# Shaping an antibody against an acyl carrier protein

The target was acyl carrier protein from the Burkholderia cepacia complex.

Target sequence: MQPVTDHEPADQTRTALEGQIITALAGILDCDAETLSPIGRFDELGLDSLTSFRFAARLEEQLGTAIDVEWLYDYPTPGDLAAFLCTQC

Starting antibody Fv, numbered sequentially along each chain: VH: QVQLQQSGPELVRPGVSVKISCKGSGYTFTDHLMHWVKQSHAESLEWIGVISPDTGLTNYNQKFKDKATMTVDISSSTAYLELARLTSEDSAIYYCARQMEGGLALAYWGQGTLVTVSS VL: DIVMTQTPKFLLVSAGDKVTITCKASQSISNYLTWYQQKPGQSPKLLIYYASNRYTGVPDRFTGSGYGTDFTFTISTVQAEDLAVYFCQQSYNFRRTFGGGTKVEIK

Co-folded model of the target and the binder:
Amino acid sequence: MQPVTDHEPADQTRTALEGQIITALAGILDCDAETLSPIGRFDELGLDSLTSFRFAARLEEQLGTAIDVEWLYDYPTPGDLAAFLCTQC
Amino acid sequence: QVQLQQSGPELVRPGVSVKISCKGSGYTFTDHLMHWVKQSHAESLEWIGVISPDTGLTNYNQKFKDKATMTVDISSSTAYLELARLTSEDSAIYYCARQMEGGLALAYWGQGTLVTVSS
Amino acid sequence: DIVMTQTPKFLLVSAGDKVTITCKASQSISNYLTWYQQKPGQSPKLLIYYASNRYTGVPDRFTGSGYGTDFTFTISTVQAEDLAVYFCQQSYNFRRTFGGGTKVEIK
Repeated sequence: MQPVTDHEPADQTRTALEGQIITALAGILDCDAETLSPIGRFDELGLDSLTSFRFAARLEEQLGTAIDVEWLYDYPTPGDLAAFLCTQC
Repeated sequence: QVQLQQSGPELVRPGVSVKISCKGSGYTFTDHLMHWVKQSHAESLEWIGVISPDTGLTNYNQKFKDKATMTVDISSSTAYLELARLTSEDSAIYYCARQMEGGLALAYWGQGTLVTVSS
Repeated sequence: DIVMTQTPKFLLVSAGDKVTITCKASQSISNYLTWYQQKPGQSPKLLIYYASNRYTGVPDRFTGSGYGTDFTFTISTVQAEDLAVYFCQQSYNFRRTFGGGTKVEIK
């Protein structure tokens, strides 16, 4: 199936960021990305303070923008964080 | 050793497009983000955007959104910058630059591609 | 846009002098500040990242400091080969912006 390209650019960008966040999170948690949800809270998925710093650092390198670790608490799901990062574009 | 080799200088007429290449070697191309930077004169650097060779995802400086198109060809480890509908304001040196490991800074730069748009 | 105001625009110094360049951001950028050196006819070279970390191979005479909006770059004892334009750059958001550069010349 060909990708759908008729969505607004902001929606496509947010979905892409969401996927990248989930992929990085899966790597930090050492689990399959398929088991993670964009509405799953970082603290409920097993992220503690140390792994939160590692996750933020991984995201910074992968996304190419600053990721303040405090944003993981202010925007506590992959969906929330992706939406916030879209406003920073 | 990490190297970014860019295509040669371009002398073009207004209204045409140009496509600049940047071949990466000495590293795994898909592991690192590629950025593009415009230098209009010695004290004017502007960030154009970034592309992930792994995912193809891009983020553009809004100023360049209708001017620049970034793409990659993974099989040749080459990034491209296409500049559309050129005017004299597009005359500049264009650099590709690879993001560093473990950070956001631009650690490796191509030699630059001079684009001159003649009147 | 986050505006980076870099001062001074030009320095003429003698070998052995201390060089100080400042960069001020229009909003807090935490420590997401980078310094580059561009020698004549060359591409920019990374010197300092995260405000104070020297990149691999960068001599000890180059230092950076600062947090928030005010950043300082110092060459403790300038050498002839340090003739260049120096740029700060923020990476606090996706859209990176550069300072206007400081041209350093040696008498």

All structures, and all judgments of whether binding rose, fell or held, were computed rather than measured.

## Light CDR3 and heavy CDR2

Light F94Y was predicted to be neutral for binding. The phenylalanine in this CDR3 position had rested against target T65 and C89, with a backbone hydrogen bond to T65. Tyrosine kept all of that, and also packed against target L63 and hydrogen-bonded to its backbone. The extra contacts brought no clear benefit, so the starting design stayed in place.

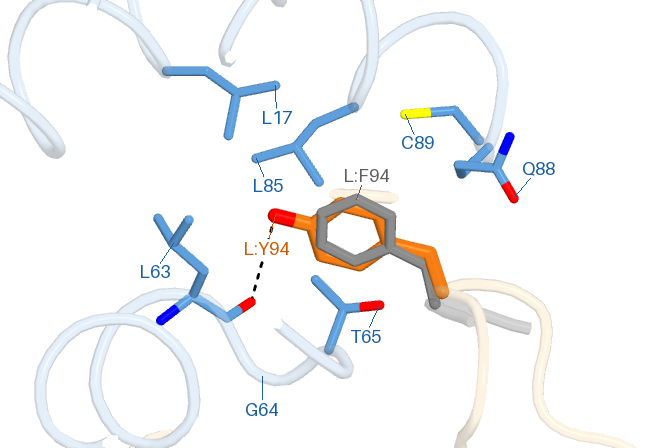
Light F94Y near target L63, T65 and C89, with the old side chain in gray, the new one in orange and target residues in blue. Throughout, dashed lines are the polar contacts of just the one model drawn; only those that persist from model to model count as bonds in the text.

Once light S91R+Y92F was introduced, the modelled interaction weakened sharply. Both original residues had only grazed target T65 and A66, with Y92 also near W71. The variant had no reliable bound structure. Arginine may have been too bulky for a serine's place, but the two mutations were not separated.

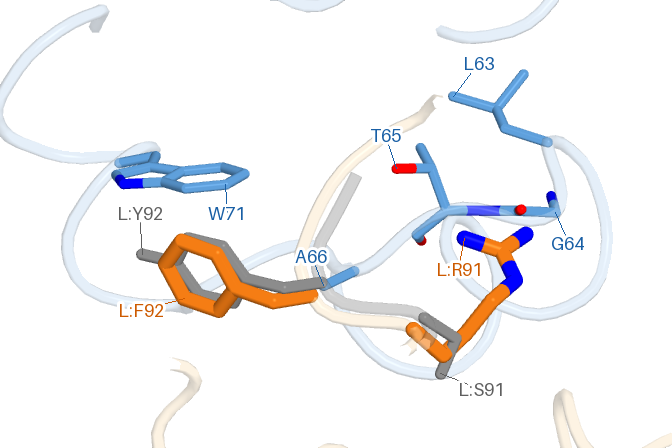
Light S91R+Y92F laid onto the earlier design's pose, near target T65, A66 and W71.

The antibody bearing heavy L57F was predicted to engage the target about as tightly as the best design so far. Leucine, in CDR2, had leaned on target A16 and Q20, while phenylalanine leaned on L17 and Q20. This helical surface seemed to accept either hydrophobic side chain, and leucine was retained.

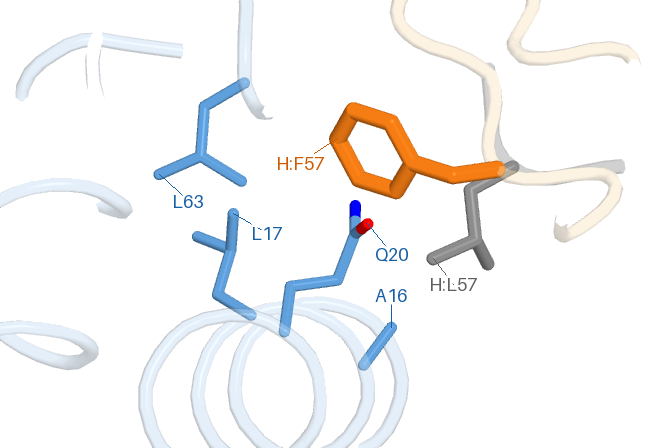
Heavy L57F beside target A16, L17 and Q20.

With heavy L57V+N59G, the antibody became a far looser partner in the prediction, and could not be placed with confidence. Valine shortened the side chain that had reached target A16 and Q20. Glycine removed a faint contact with target C89 and may have made the loop more flexible. Either could have contributed.

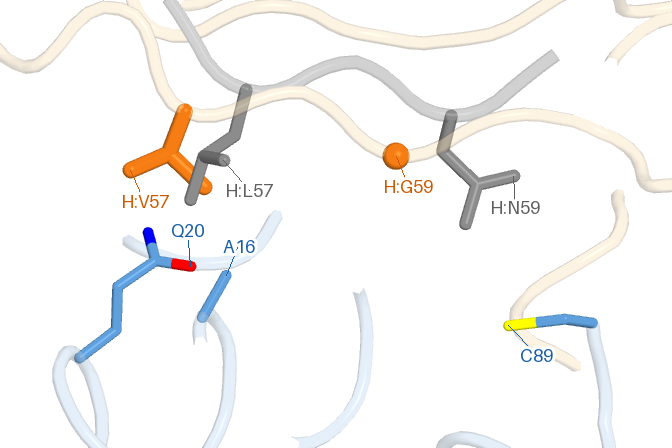
Heavy L57V+N59G with target A16, Q20 and C89.

Heavy L57F+light R96A was detrimental to predicted binding. Light R96 had hydrogen-bonded to the backbone of target G64, whereas alanine made no lasting contact. The antibody adopted a different pose, with heavy F57 against target F53, A56, A57, E60 and V69. Since L57F alone had been tolerated, the lost arginine was the likelier cause.

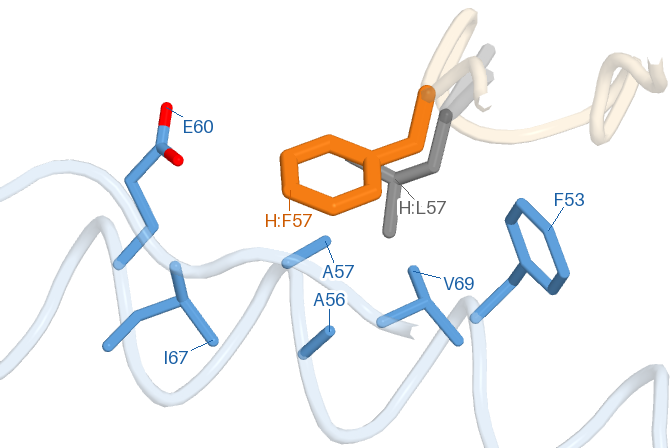
Heavy L57F near target F53, A56, A57, E60 and V69, with the old binder laid onto the new pose.

After light F94H, the computed interaction weakened. Histidine preserved both the packing and the backbone bond with target T65, but lost C89, and the pose shifted. A smaller, more polar ring probably covered this patch less well than phenylalanine or tyrosine.

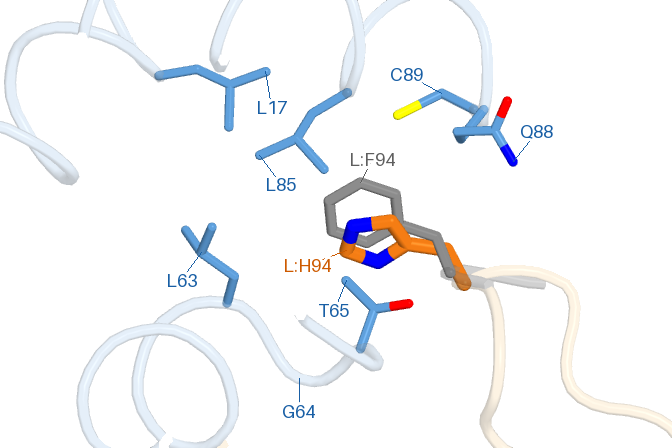
Light F94H near target L63, T65 and C89.

## Heavy CDR3 and the neighboring loops

The variant carrying heavy G102D+light S91T was expected to bind about as tightly as the best design so far. Heavy G102 had made a backbone hydrogen bond to target E61, and aspartate instead set a negative charge beside that glutamate. The pose shifted, and heavy Q99 lost its bond to E61. Meanwhile, light T91 formed a backbone bond with target A66, and light Y92 and N93 bonded to target D68 and Q88. Gains and losses may have cancelled, and the pair was not kept.

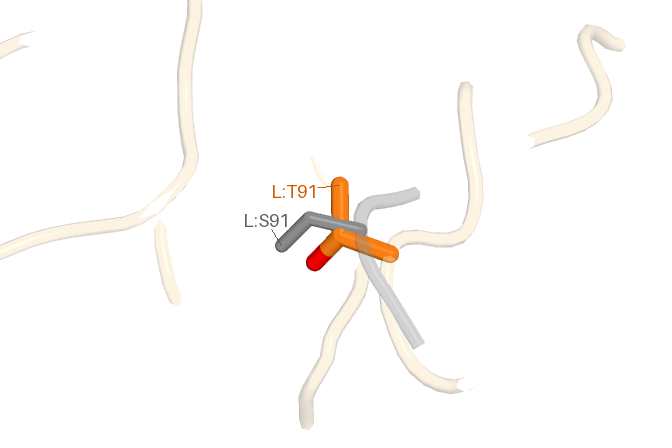
Light S91T, with no target residue close enough to be drawn.

Heavy T55V made the antibody a looser predicted partner. Threonine had only brushed target Q20, and valine, similar in shape but lacking the hydroxyl, held no steady contact. The pose moved and heavy L57 lost target A16, suggesting that threonine helped position CDR2.

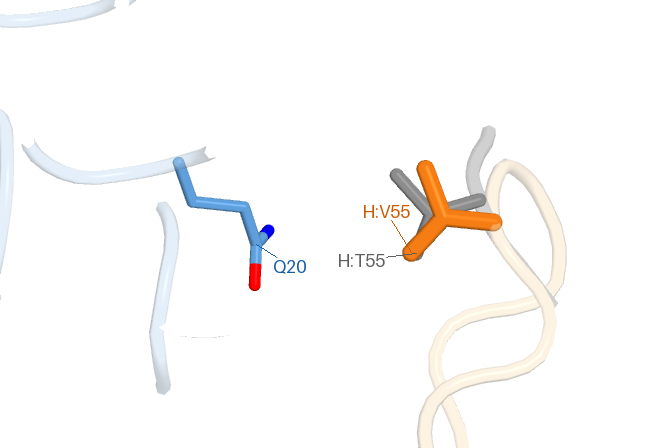
Heavy T55V beside target Q20.

For modelled binding, heavy L104Y+light S91I was severely detrimental. Heavy L104, in CDR3, had nestled against target E60, G64, T65 and A66, and light S91 lay near the last two. No dependable pose emerged. Enlarging both side chains may have crowded the same stretch of target.

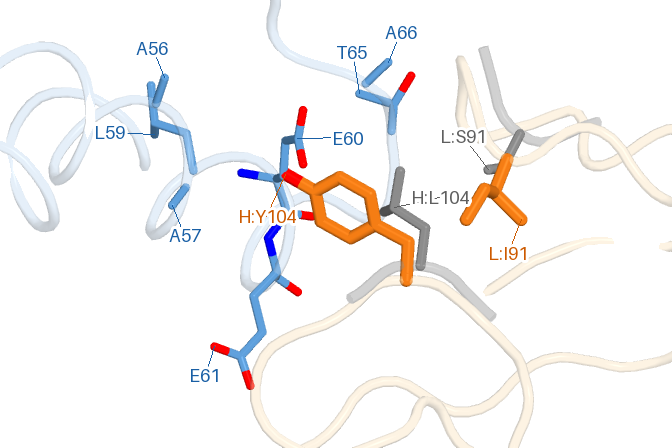
Heavy L104Y+light S91I laid onto the earlier design's pose, near target E60, T65 and A66.

With heavy L104G, the predicted interaction also weakened greatly, again without a credible pose. Glycine left no side chain to fill the space against target E60 and G64 through A66. This single mutation pointed to the leucine as a central anchor.

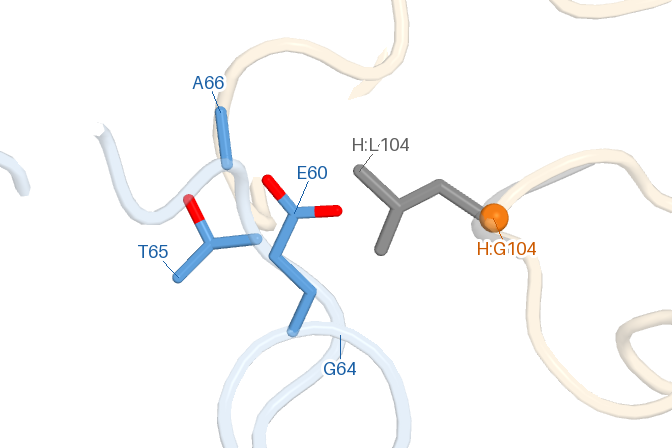
Heavy L104G laid onto the earlier design's pose, with target E60, G64, T65 and A66.

The antibody with light S91T alone was predicted to grip the target more tightly, and it became the best design so far. Where serine had barely reached the target, T91 made a backbone-to-backbone hydrogen bond with A66. In the shifted pose, light Y92 bonded to target D68, light N93 to target Q88, and heavy framework Q62 to target C89, although heavy Q99 released E61. The added methyl group probably acted indirectly, by settling the loop. The result also implied that heavy G102D had masked this benefit.

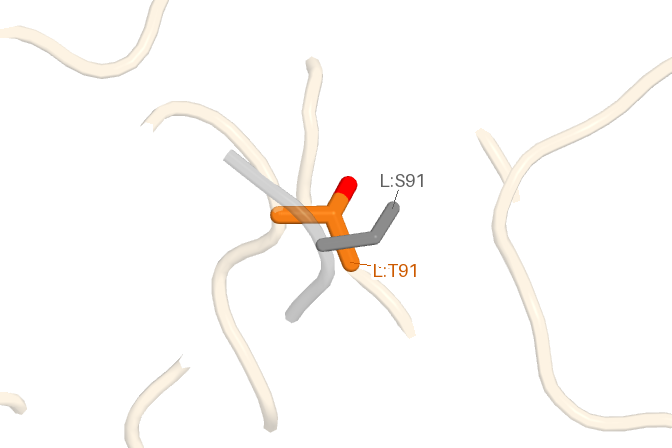
Light S91T, shown without target residues because none lies close enough.

Adding heavy L33N+light N93M to that design gave a much looser partner in the model. Heavy L33, in CDR1, had skimmed target E61 through G64, and asparagine gained a bond to the backbone of target Q62. Light M93 still touched target Q88 but lost the asparagine's hydrogen bond. Backbone bonds from light R95 to target Q88 and heavy Q62 to target C89 also vanished. The hold on the target's C-terminal end seemed to suffer, though neither mutation could be singled out.

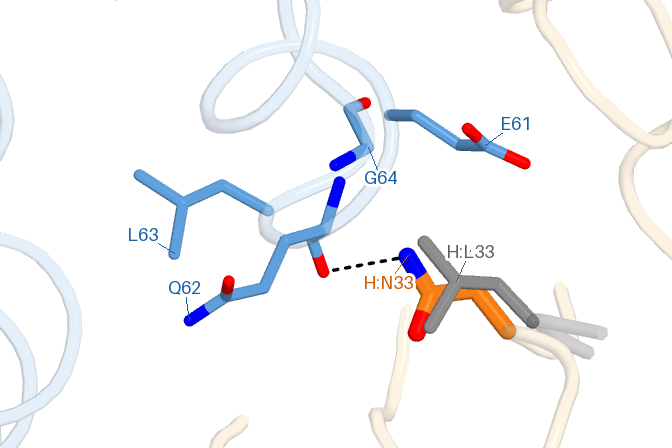
Heavy L33N beside target E61, Q62, L63 and G64.

Heavy L57I+L104N was strongly detrimental to computed binding. Isoleucine kept the contact with target Q20, but asparagine touched only target E60, giving up G64, T65 and A66. Light Y92 also lost its bond to target D68. A polar amide was probably a poor substitute for the leucine anchor, consistent with the glycine result.

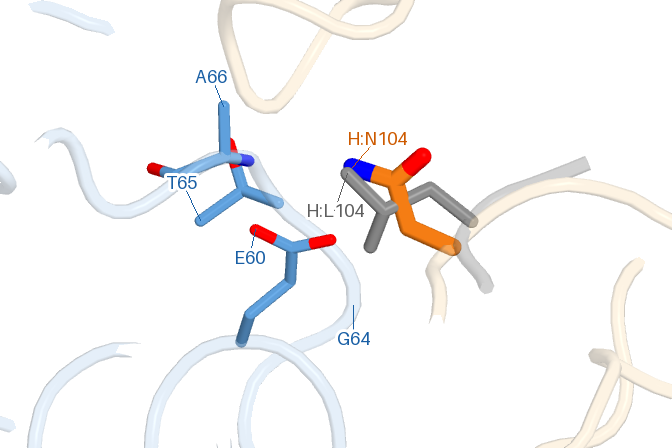
Heavy L104N with target E60, G64, T65 and A66.

Once heavy G102L was introduced, the predicted interaction weakened. Glycine had scarcely touched target E61 in this design, while leucine made a backbone bond to it. However, the pose shifted and the bonds to target D68, Q88 and C89 that had arrived with light S91T were lost. Like aspartate, leucine seemed to suit this spot less well than glycine.

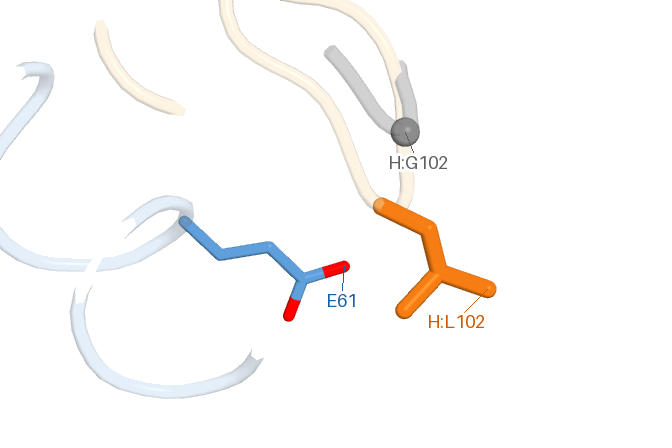
Heavy G102L beside target E61.

## The aromatic positions and heavy CDR2

The variant with heavy L57F+light Y32W was modelled to bind about as tightly as the best design so far. Heavy F57 spread from target Q20 onto A16, L17 and L63. Light Y32, in CDR1, had hydrogen-bonded to target E60 and packed against E60 and A66, whereas tryptophan lay against A66 and D68. Broader packing may have offset the lost bond, and neither mutation was adopted.

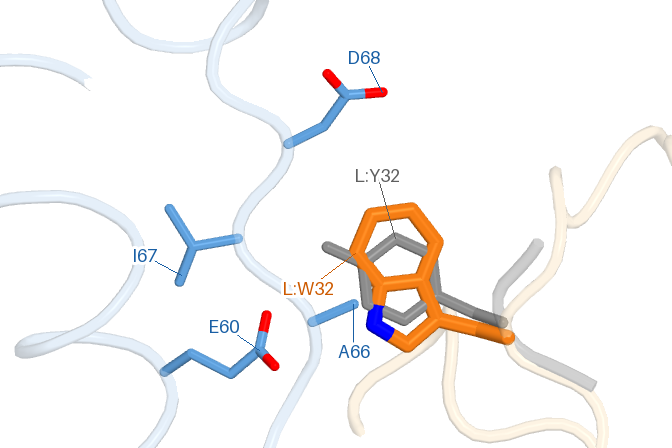
Light Y32W near target E60, A66 and D68.

Light Y32F+F94M produced a looser predicted partner. Without the hydroxyl, light F32 lost target E60 and kept only A66. Light F94 had by now covered target L17, L63, T65, L85, Q88 and C89, but methionine gave up all three leucines and the backbone bond to Q88. Both losses plausibly mattered.

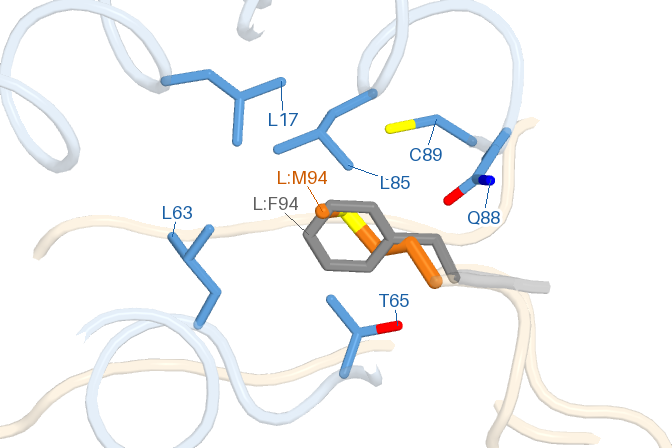
Light F94M with target L17, L63, T65, L85, Q88 and C89.

Heavy T58R+light F94Y was beneficial for predicted binding, and both mutations were kept. Light Y94 preserved the ring's contacts and added a hydrogen bond to the backbone of target L63. Heavy T58 had made no steady contact, and arginine only grazed target T13. Elsewhere, heavy L33, T55 and L57 gained packing on target L63, Q20 and L17, respectively. F94Y had been neutral in the starting design, so the gain could have reflected the arginine, the pose set by light S91T, or both.

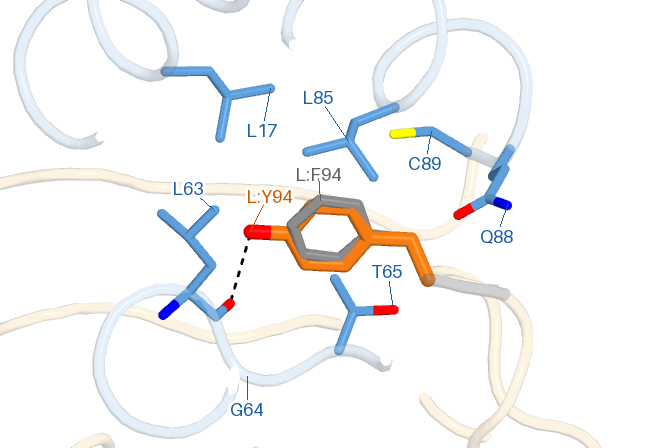
Light F94Y with target L17, L63, T65, L85, Q88 and C89.

## The whole interface

The best design overall carried heavy T58R and light S91T+F94Y. It was predicted to bind far better than the start, with moderate confidence in the modelled interface.

Final sequence: VH: QVQLQQSGPELVRPGVSVKISCKGSGYTFTDHLMHWVKQSHAESLEWIGVISPDTGLRNYNQKFKDKATMTVDISSSTAYLELARLTSEDSAIYYCARQMEGGLALAYWGQGTLVTVSS VL: DIVMTQTPKFLLVSAGDKVTITCKASQSISNYLTWYQQKPGQSPKLLIYYASNRYTGVPDRFTGSGYGTDFTFTISTVQAEDLAVYFCQQTYNYRRTFGGGTKVEIK

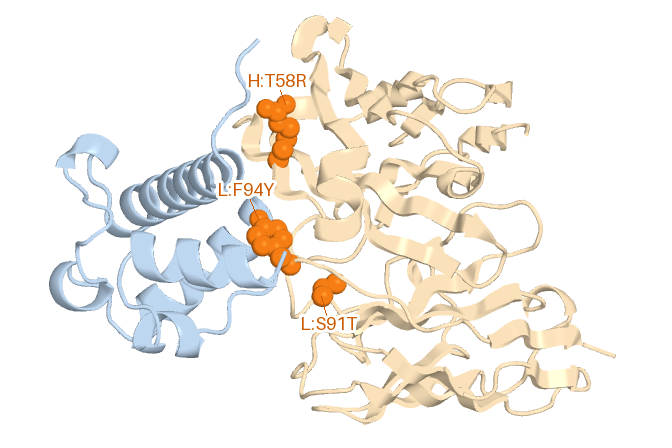
The final complex, with the target in pale blue, the antibody in pale orange and side chains that differ from the start as orange spheres.

The predictions favored a binder centered on target E60 and the G64 to A66 loop. That meant leucine at heavy 104 for packing, arginine at light 96 for the G64 backbone, and a small threonine at light 91. Tyrosines at light 32 and 50 supplied hydrogen bonds to E60, though tryptophan at 32 was tolerated alongside heavy L57F.

Around that center, the models preferred a large aromatic ring at light 94 over target L17, L63 and L85, with light Y92 and N93 bonding to target D68 and Q88. Heavy 57 suited leucine or phenylalanine against the helix bearing target Q20, with threonine at heavy 55.

They disfavored removing the side chain at heavy 104 or making it polar, placing histidine at light 94, and replacing heavy G102 with leucine or, beside target E61, aspartate. Bulky residues at light 91 also looked risky, although they appeared only in pairs of mutations.